Designing a nanobody against a DUF2283 protein

The target is a bacterial DUF2283 domain-containing protein.

Target sequence: MSHLISKTLIGQVLALPARQMRTEYDDQADVLYISFRKPQQANDSIMEDDGNIYHYRDDELVGITVLNASQKNPA

Starting nanobody binder, numbered sequentially along the chain: QVQLVESGGGLVQPGGSLRLSCAASGFSSAVYSVINTGWFRQAPGQGLEAVAAINGVIGTTYYADSVKGRFTISRDNSKNTLYLQMNSLRAEDTAVYYCAAGGMGRRWEPDEFDYWGQGTLVTVSS

Predicted structure:
């Protein structure tokens, strides 16, 4: 589980596994898509208990799909 | 290795119907259900055009204006297979049709898709 609470945005971004990321928010479905490379070439995806889907190419995290994104509450 | 294999193309008269299939392999069964999949086509001398697509996460569909009402995309996650039912075919539908998989959100540009099939030719001619 990622601990993003109480960090500034800059620190949270620097902790990500890539120097670039692309995001897309779908406000109709309340889904935030995060991609750490292009092409992702994901071949495995795992739903974790935080409600997010983590996308991998082999062992490399290549993206995150955040379900119910507006309801994820960093305090 | 991920592999996409299209089938169902051929020669058909205007007004006719075809059903394309795209069998995917090399994905874990869980990943296929959450990735975007779609159909593209390329007529001679033209670039790739997105025909129809499905967002795997939310299930929304996209259709190009030129095919709305005539084509239906569907997906069977238990068989890792994508389908395109093409009705009321016209000469301008003549193209090589490609299956594509990958990407995110509602972005249907060709460079948003990671995996591509080899294509199946559809010819609509009298």
């Amino acid at each position: 589980m990622s601990h993003l609470i109480s960090k500034t945005l800059i620190g949270q971004v620097l902790a990500l596994p890539a120097r670039q990321m692309r995001t897309e928010y779908d406000d109709q479905a309340d889904v935030l898509y995060i991609s750490f490379r292009k092409p992702q070439q994901a071949n495995d995806s795992i739903m974790e208990d935080d409600g997010n889907i983590y996308h991998y190419r082999d062992d490399e995290l290549v993206g995150i799909t955040v379900l119910n994104a507006s309801q994820k509450n960093p305090a | 290795q991920v592999q996409l294999v299209e089938s169902g193309g051929g020669l058909v008269q205007p007004g006719g119907s075809l059903r394309l299939s795209c069998a995917a392999s090399g994905f874990s069964s869980a990943v296929y259900s959450v990735i975007n999949t779609g159909w593209f086509r390329q007529a001679p001398g033209q670039g790739l055009e997105a025909v129809a697509a499905i967002n795997g996460v939310i299930g929304t569909t996209y259709y190009a204006d030129s095919v709305k009402g005539r084509f239906t995309i569907s997906r069977d996650n238990s068989k890792n297979t994508l389908y395109l039912q093409m009705n009321s075919l016209r000469a301008e539908d003549t193209a090589v049709y490609y299956c594509a998989a990958g990407g995110m959100g509602r972005r249907w540009e060709p460079d948003e898709f990671d995996y591509w099939g080899q294509g199946t030719l559809v010819t609509v001619s009298s």

Every structure and outcome here is a computed prediction, and no binding was measured.

1. In the binder's CDR1 loop, Phe27 only grazes target Ala42 and Asn43. How does F27E stack up against the parent sequence, the best design so far? Result: Roughly level in predicted binding, so the parent stays. Glu27 forms a salt bridge with target Arg57 but also sits near the negative target Asp58, and the two effects may cancel.

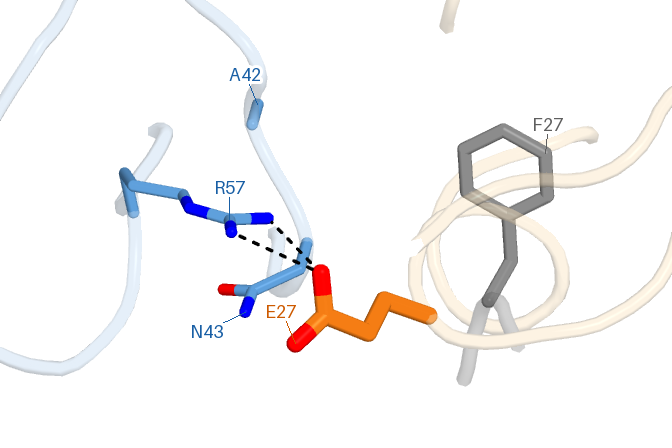
F27E beside target Ala42, Asn43 and Arg57, with the old side chain gray, the new one orange and target residues blue. Each close-up shows one of several predicted models, with close polar atoms joined by dashes; the text counts only contacts that most of the models share.

2. Binder Asp114, in CDR3, rests against target Pro39, Gln40 and Gln41 and hydrogen-bonds to the Gln41 backbone. How does D114R alter the interaction? Result: The predicted interaction is diminished, and the replacement is dropped. No reliable binding pose emerges. A long, positive arginine probably cannot reproduce the short aspartate's fit against this target loop.

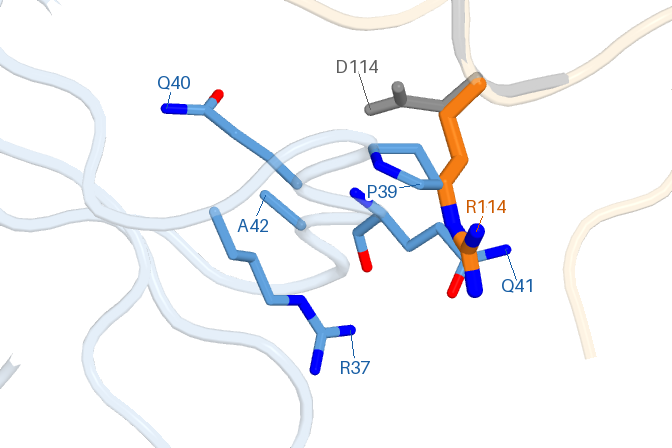
D114R laid onto the parent's pose, with target Arg37 and Pro39 through Ala42.

3. In CDR1, Ser28 hydrogen-bonds to target Asp44, while Val34 brushes target Ser45, Ile53 and His55. Would S28N+V34I make the binder better? Result: Probably not; it looks worse in the prediction and is set aside. The variant cannot be placed with confidence. Both side chains grow, so either might crowd the interface.

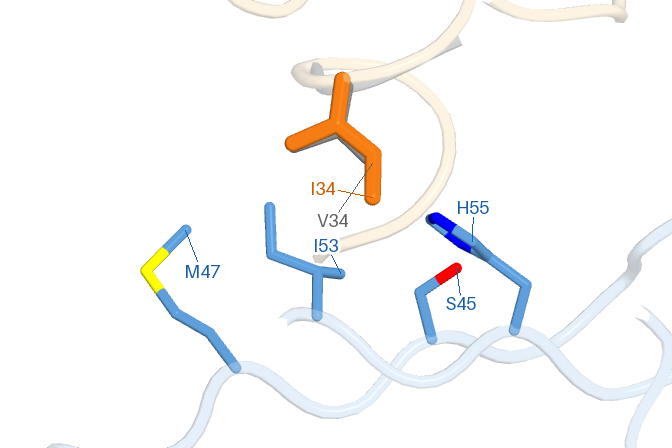
V34I with target Ser45, Met47, Ile53 and His55.

4. Gly105 in CDR3 lightly touches target Glu24 and Tyr33. Would G105H be preferred over the parent sequence for engaging the target? Result: No, the parent is predicted to bind better and stays. The variant's pose is uncertain. There may be no room for a ring against these target strands, or the loop may need glycine's flexibility.

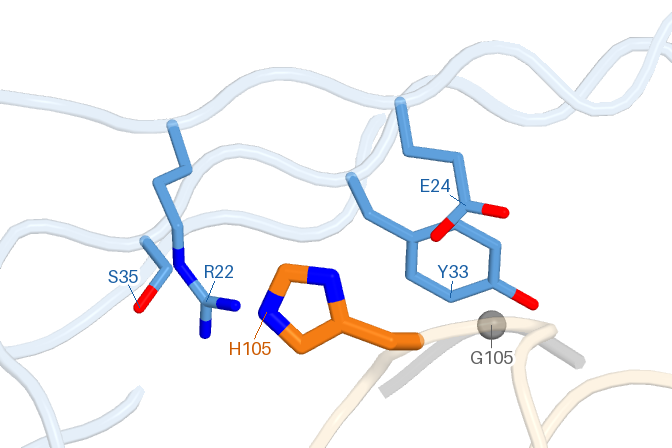
G105H with target Arg22, Glu24, Tyr33 and Ser35.

5. Val31 in CDR1 lies against target Asn43, Asp44 and Ser45. Tyr115 in CDR3 leans on target Gln41, hydrogen-bonding to its backbone and to target Arg57. Does V31D+Y115H cost us anything? Result: Yes, predicted binding weakens, and the pair is discarded. No dependable pose is found. Repulsion between the new aspartate and target Asp44 is plausible, though this round cannot separate the two replacements.

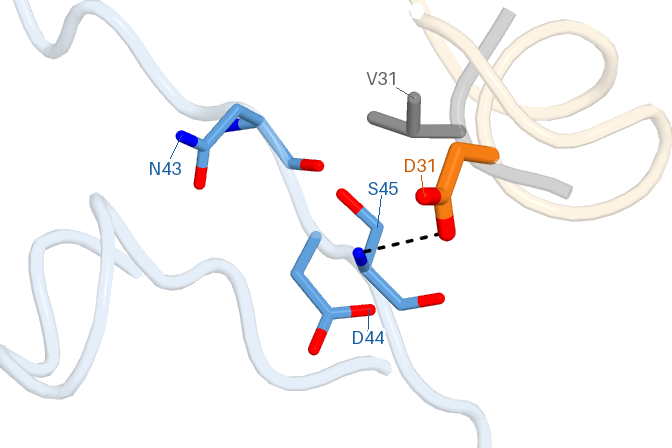
V31D with target Asn43, Asp44 and Ser45.

6. Gly26 in CDR1 makes only glancing contact with target Asn43. How does G26S compare with the parent sequence? Result: About level in the prediction, so the parent stays. Ser26 has no consistent target partner, and binder Asp111 stops packing against target Lys38. Position 26 seems too peripheral for this small change to matter.

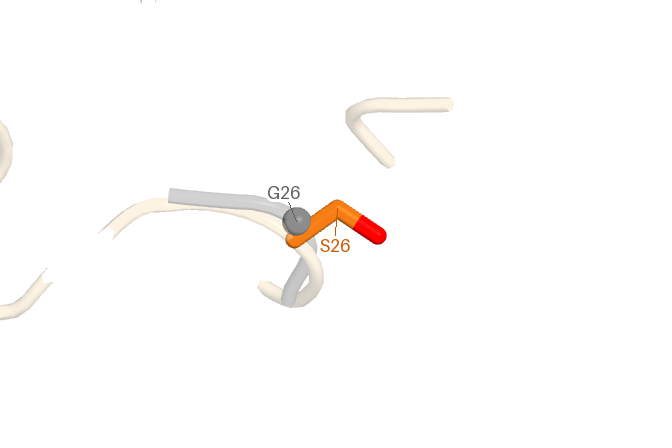
G26S, with no target residue close enough to draw.

7. In CDR3, Asp111 packs against target Lys38 and forms a salt bridge with it, while Glu112 bridges to target Arg22 and Lys38. What does D111Y+E112G do to the interaction? Result: The modelled interaction is diminished, and the pair is not kept. The binder has no convincing placement. Removing both negative charges likely leaves this positive patch on the target without partners.

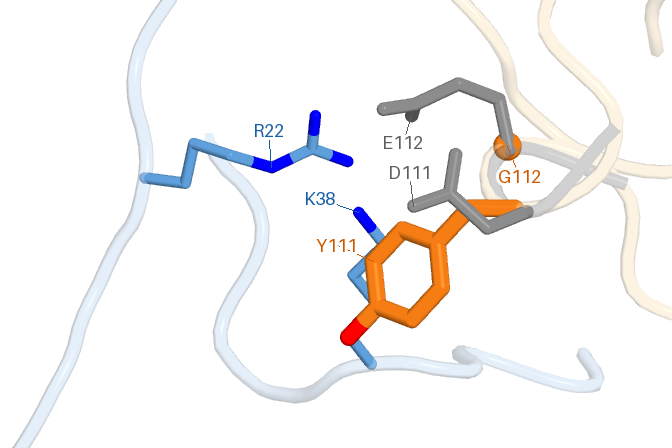
D111Y+E112G laid onto the parent's pose, with target Arg22 and Lys38.

8. Arg106 in CDR3 packs and forms a salt bridge with target Asp26, hydrogen-bonds to target Gln28, and has a backbone hydrogen bond with target Glu24. Binder Tyr115 engages target Gln41 and Arg57. Would R106Q+Y115R improve the binder? Result: Probably not; predicted binding looks unchanged, and the parent stays. Gln106 keeps the backbone bond and hydrogen-bonds to Asp26. Arg115 still rests on Gln41, though near the like charge of Arg57. Enough contact apparently survives at both sites.

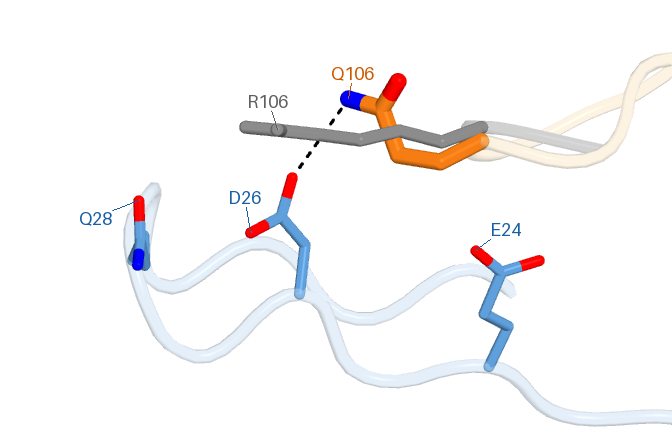
R106Q with target Glu24, Asp26 and Gln28.

9. Binder Gly105 skims target Glu24 and Tyr33, and binder Tyr115 bonds to target Gln41 and Arg57. Would G105I+Y115K be preferred over the parent sequence? Result: No, the parent is expected to bind better and is retained. The variant gives no trustworthy pose. Bulk at 105 is the likelier culprit, since histidine there hurts alone and round 8 tolerates a positive residue at 115.

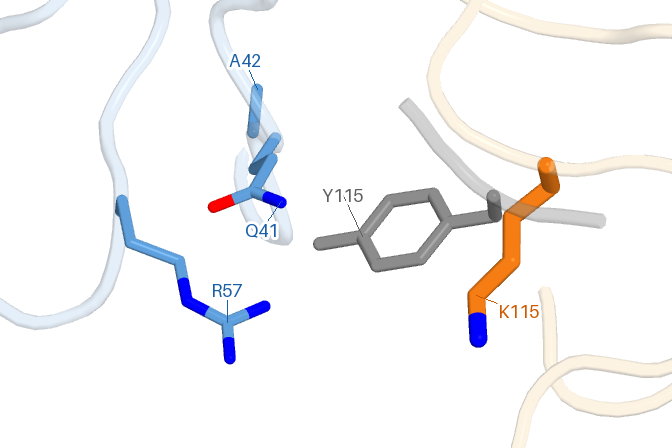
Y115K with target Gln41, Ala42 and Arg57.

10. Tyr32 in CDR1 has no lasting contact with the target. Does Y32F cost us any binding? Result: No, it gains predicted binding and becomes the parent sequence. Phe32 has no lasting contact either. Elsewhere, binder Tyr115 gains a hydrogen bond to the target Ala42 backbone, and binder Asp111 loses its packing against target Lys38. The contacts do not clearly explain why removing this hydroxyl helps.

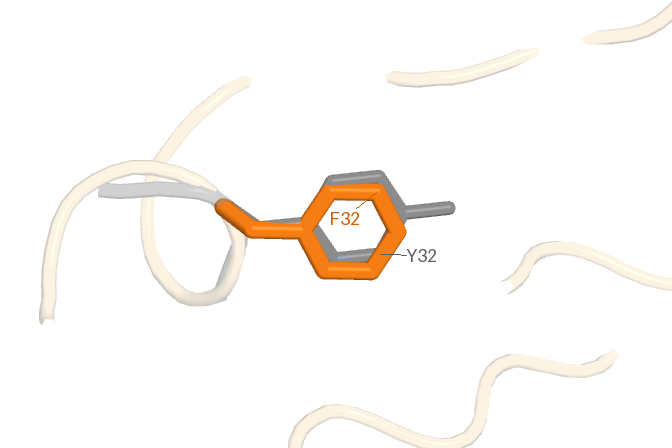
Y32F, with no target residue near enough to show.

11. Ala30 in CDR1 just reaches target Ser45, and Asn55 in CDR2 hydrogen-bonds to target Tyr33. How does A30S+N55R stack up against the parent sequence? Result: Far ahead in predicted binding, and both replacements carry forward. Ser30 packs against target Met47, while Arg55 forms a salt bridge with target Asp26 and a hydrogen bond with target Gln28. The pose shifts: binder Val31 gains target Met47 and Ile53, binder Val34 gains target Leu67, and binder Ser28 releases target Asn43 and Asp44. The added hydrophobic packing and charge pairing may both contribute, and neither replacement can be credited alone.

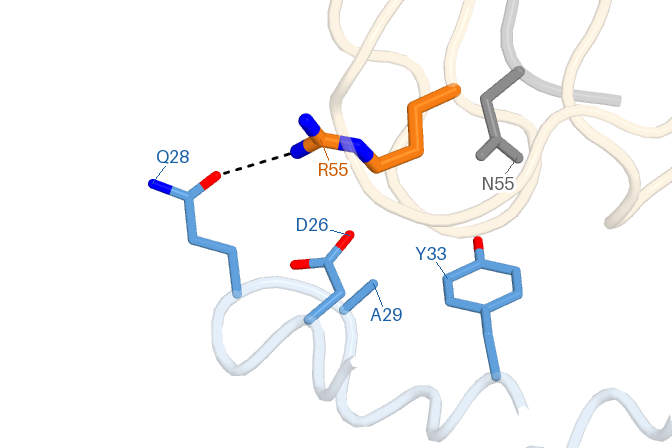
N55R with target Asp26, Gln28, Ala29 and Tyr33.

12. Binder Val31 now nestles against target Met47 and Ile53, and binder Asp111 pairs with target Lys38. How does V31K+D111E alter the interaction? Result: The predicted interaction is greatly diminished, so the parent stays. No clear pose emerges. Since D111E preserves its charge, the more probable cause is forcing a charged lysine onto a hydrophobic patch.

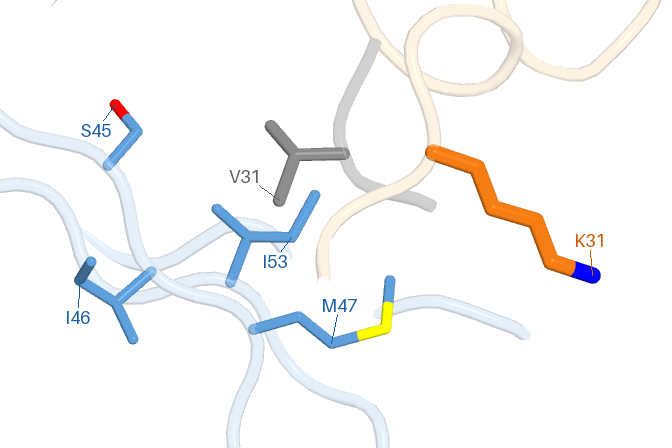
V31K laid onto the parent's pose, with target Ser45, Ile46, Met47 and Ile53.

13. Asn36 in CDR1 hydrogen-bonds to target Tyr33, and binder Gly105 grazes that tyrosine and target Glu24. Would N36R+G105F make the binder better? Result: Probably not; it looks far worse in the prediction and is dropped. The binder cannot be positioned reliably. Two large side chains may overcrowd the space around Tyr33, in keeping with the earlier replacements at 105.

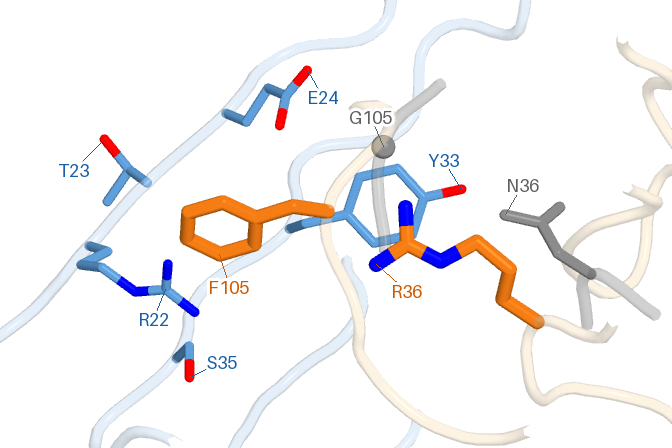
N36R+G105F with target Arg22, Thr23, Glu24, Tyr33 and Ser35.

14. In CDR2, Arg55 bonds to target Asp26 and Gln28, and Ile58 rests on target Gln28 and Ala29. Would R55L+I58G be preferred over the parent sequence? Result: Yes, it is predicted to bind better and becomes the new parent. Leu55 only brushes Asp26, and Gly58 makes no stable contact. Binder Val31 adds packing with target Ser45 and Ile46, and binder Val34 with target Ile53. Binder Arg106 and Tyr115 lose packing with target Asp26 and Ser45, respectively. A looser CDR2 may let CDR1 settle more snugly.

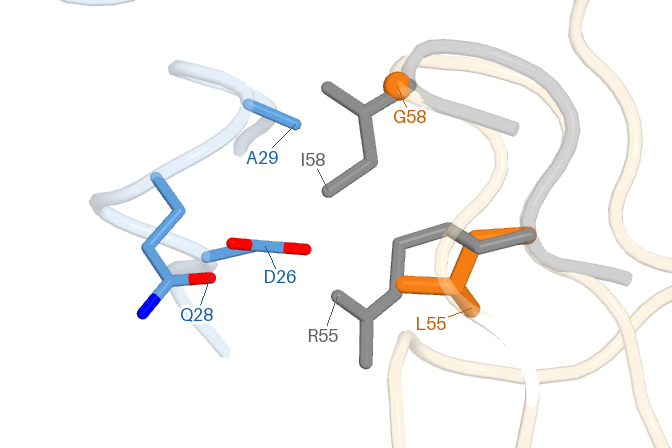
R55L+I58G with target Asp26, Gln28 and Ala29.

15. Binder Arg106 has a salt bridge to target Asp26 and a hydrogen bond to target Gln28. Does R106A cost us anything? Result: Yes, a great deal of predicted binding is lost, and arginine stays. Ala106 packs against target Asp26 and Tyr33 and makes a backbone hydrogen bond with target Glu24. The pose shifts: binder Ser30 leaves target Met47, binder Val31 slides from target Ser45 and Ile46 to Asn43 and Asp44, and binder Val34 meets target His55. Glutamine is tolerated in round 8, albeit in an earlier parent and with another replacement, so the need may be for a polar partner to Asp26 more than for a charge.

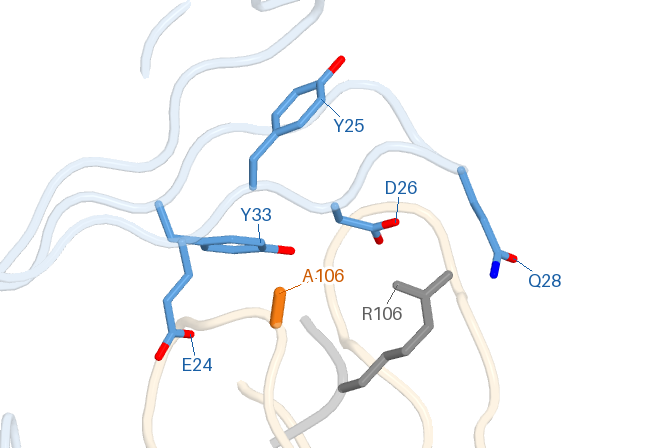
R106A with target Glu24, Tyr25, Asp26, Gln28 and Tyr33.

16. Binder Asn36 hydrogen-bonds to target Tyr33, and Val57 in CDR2 sits against the target's Ala29 and Val31. How does N36M+V57M compare with the parent sequence? Result: Far behind in predicted binding, so it is discarded. Its pose is unresolved. Methionine is a poor substitute for asparagine as a hydrogen-bond partner, though extra length at either position could also be responsible.

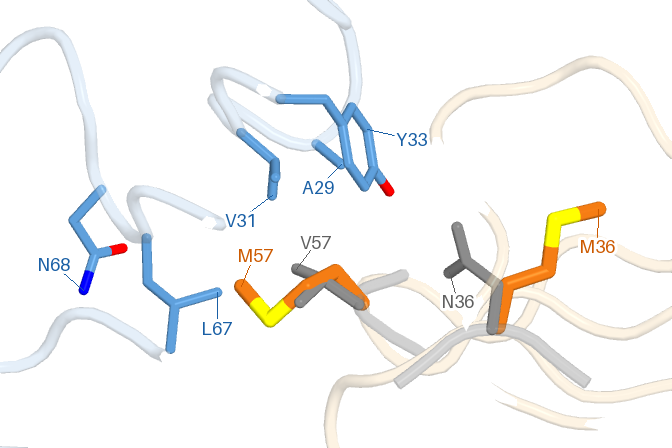
N36M+V57M with target Ala29, Val31, Tyr33, Leu67 and Asn68.

The best design comes from round 14 and carries A30S+Y32F+N55L+I58G relative to the start. It is predicted to bind far better than the starting nanobody, with moderate confidence in the modelled interface.

Final sequence: QVQLVESGGGLVQPGGSLRLSCAASGFSSSVFSVINTGWFRQAPGQGLEAVAAILGVGGTTYYADSVKGRFTISRDNSKNTLYLQMNSLRAEDTAVYYCAAGGMGRRWEPDEFDYWGQGTLVTVSS

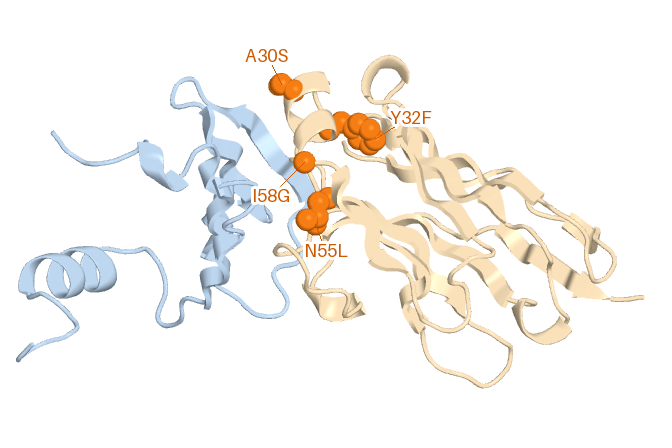
The whole final complex, with the target pale blue, the binder pale orange and side chains that differ from the start as orange spheres.

Against this target, the predictions favor a CDR3 that matches the charges it faces. That means arginine, or possibly another long polar residue, at 106 for target Asp26, Arg107 for target Glu24, and acidic residues at 111 and 112 for target Lys38 and Arg22. Binder Asp114 and Tyr115 hydrogen-bond along target residues 40 to 45, while Met104, never varied, covers the target strands around Tyr33.

In CDR1, they favor compact hydrophobic residues at 31 and 34 against target Ile46, Met47, Ile53 and Leu67, together with Ser30, Phe32 and a hydrogen-bonding Asn36 for target Tyr33. CDR2 can apparently afford a lighter touch, with Val57 providing its packing.

The changes to avoid, as modelled, are bulk at binder position 105, alanine at 106 and arginine at 114. Charge at 31, larger residues at 36 and loss of both acids at 111 and 112 also look unfavorable, though that evidence comes only from paired replacements.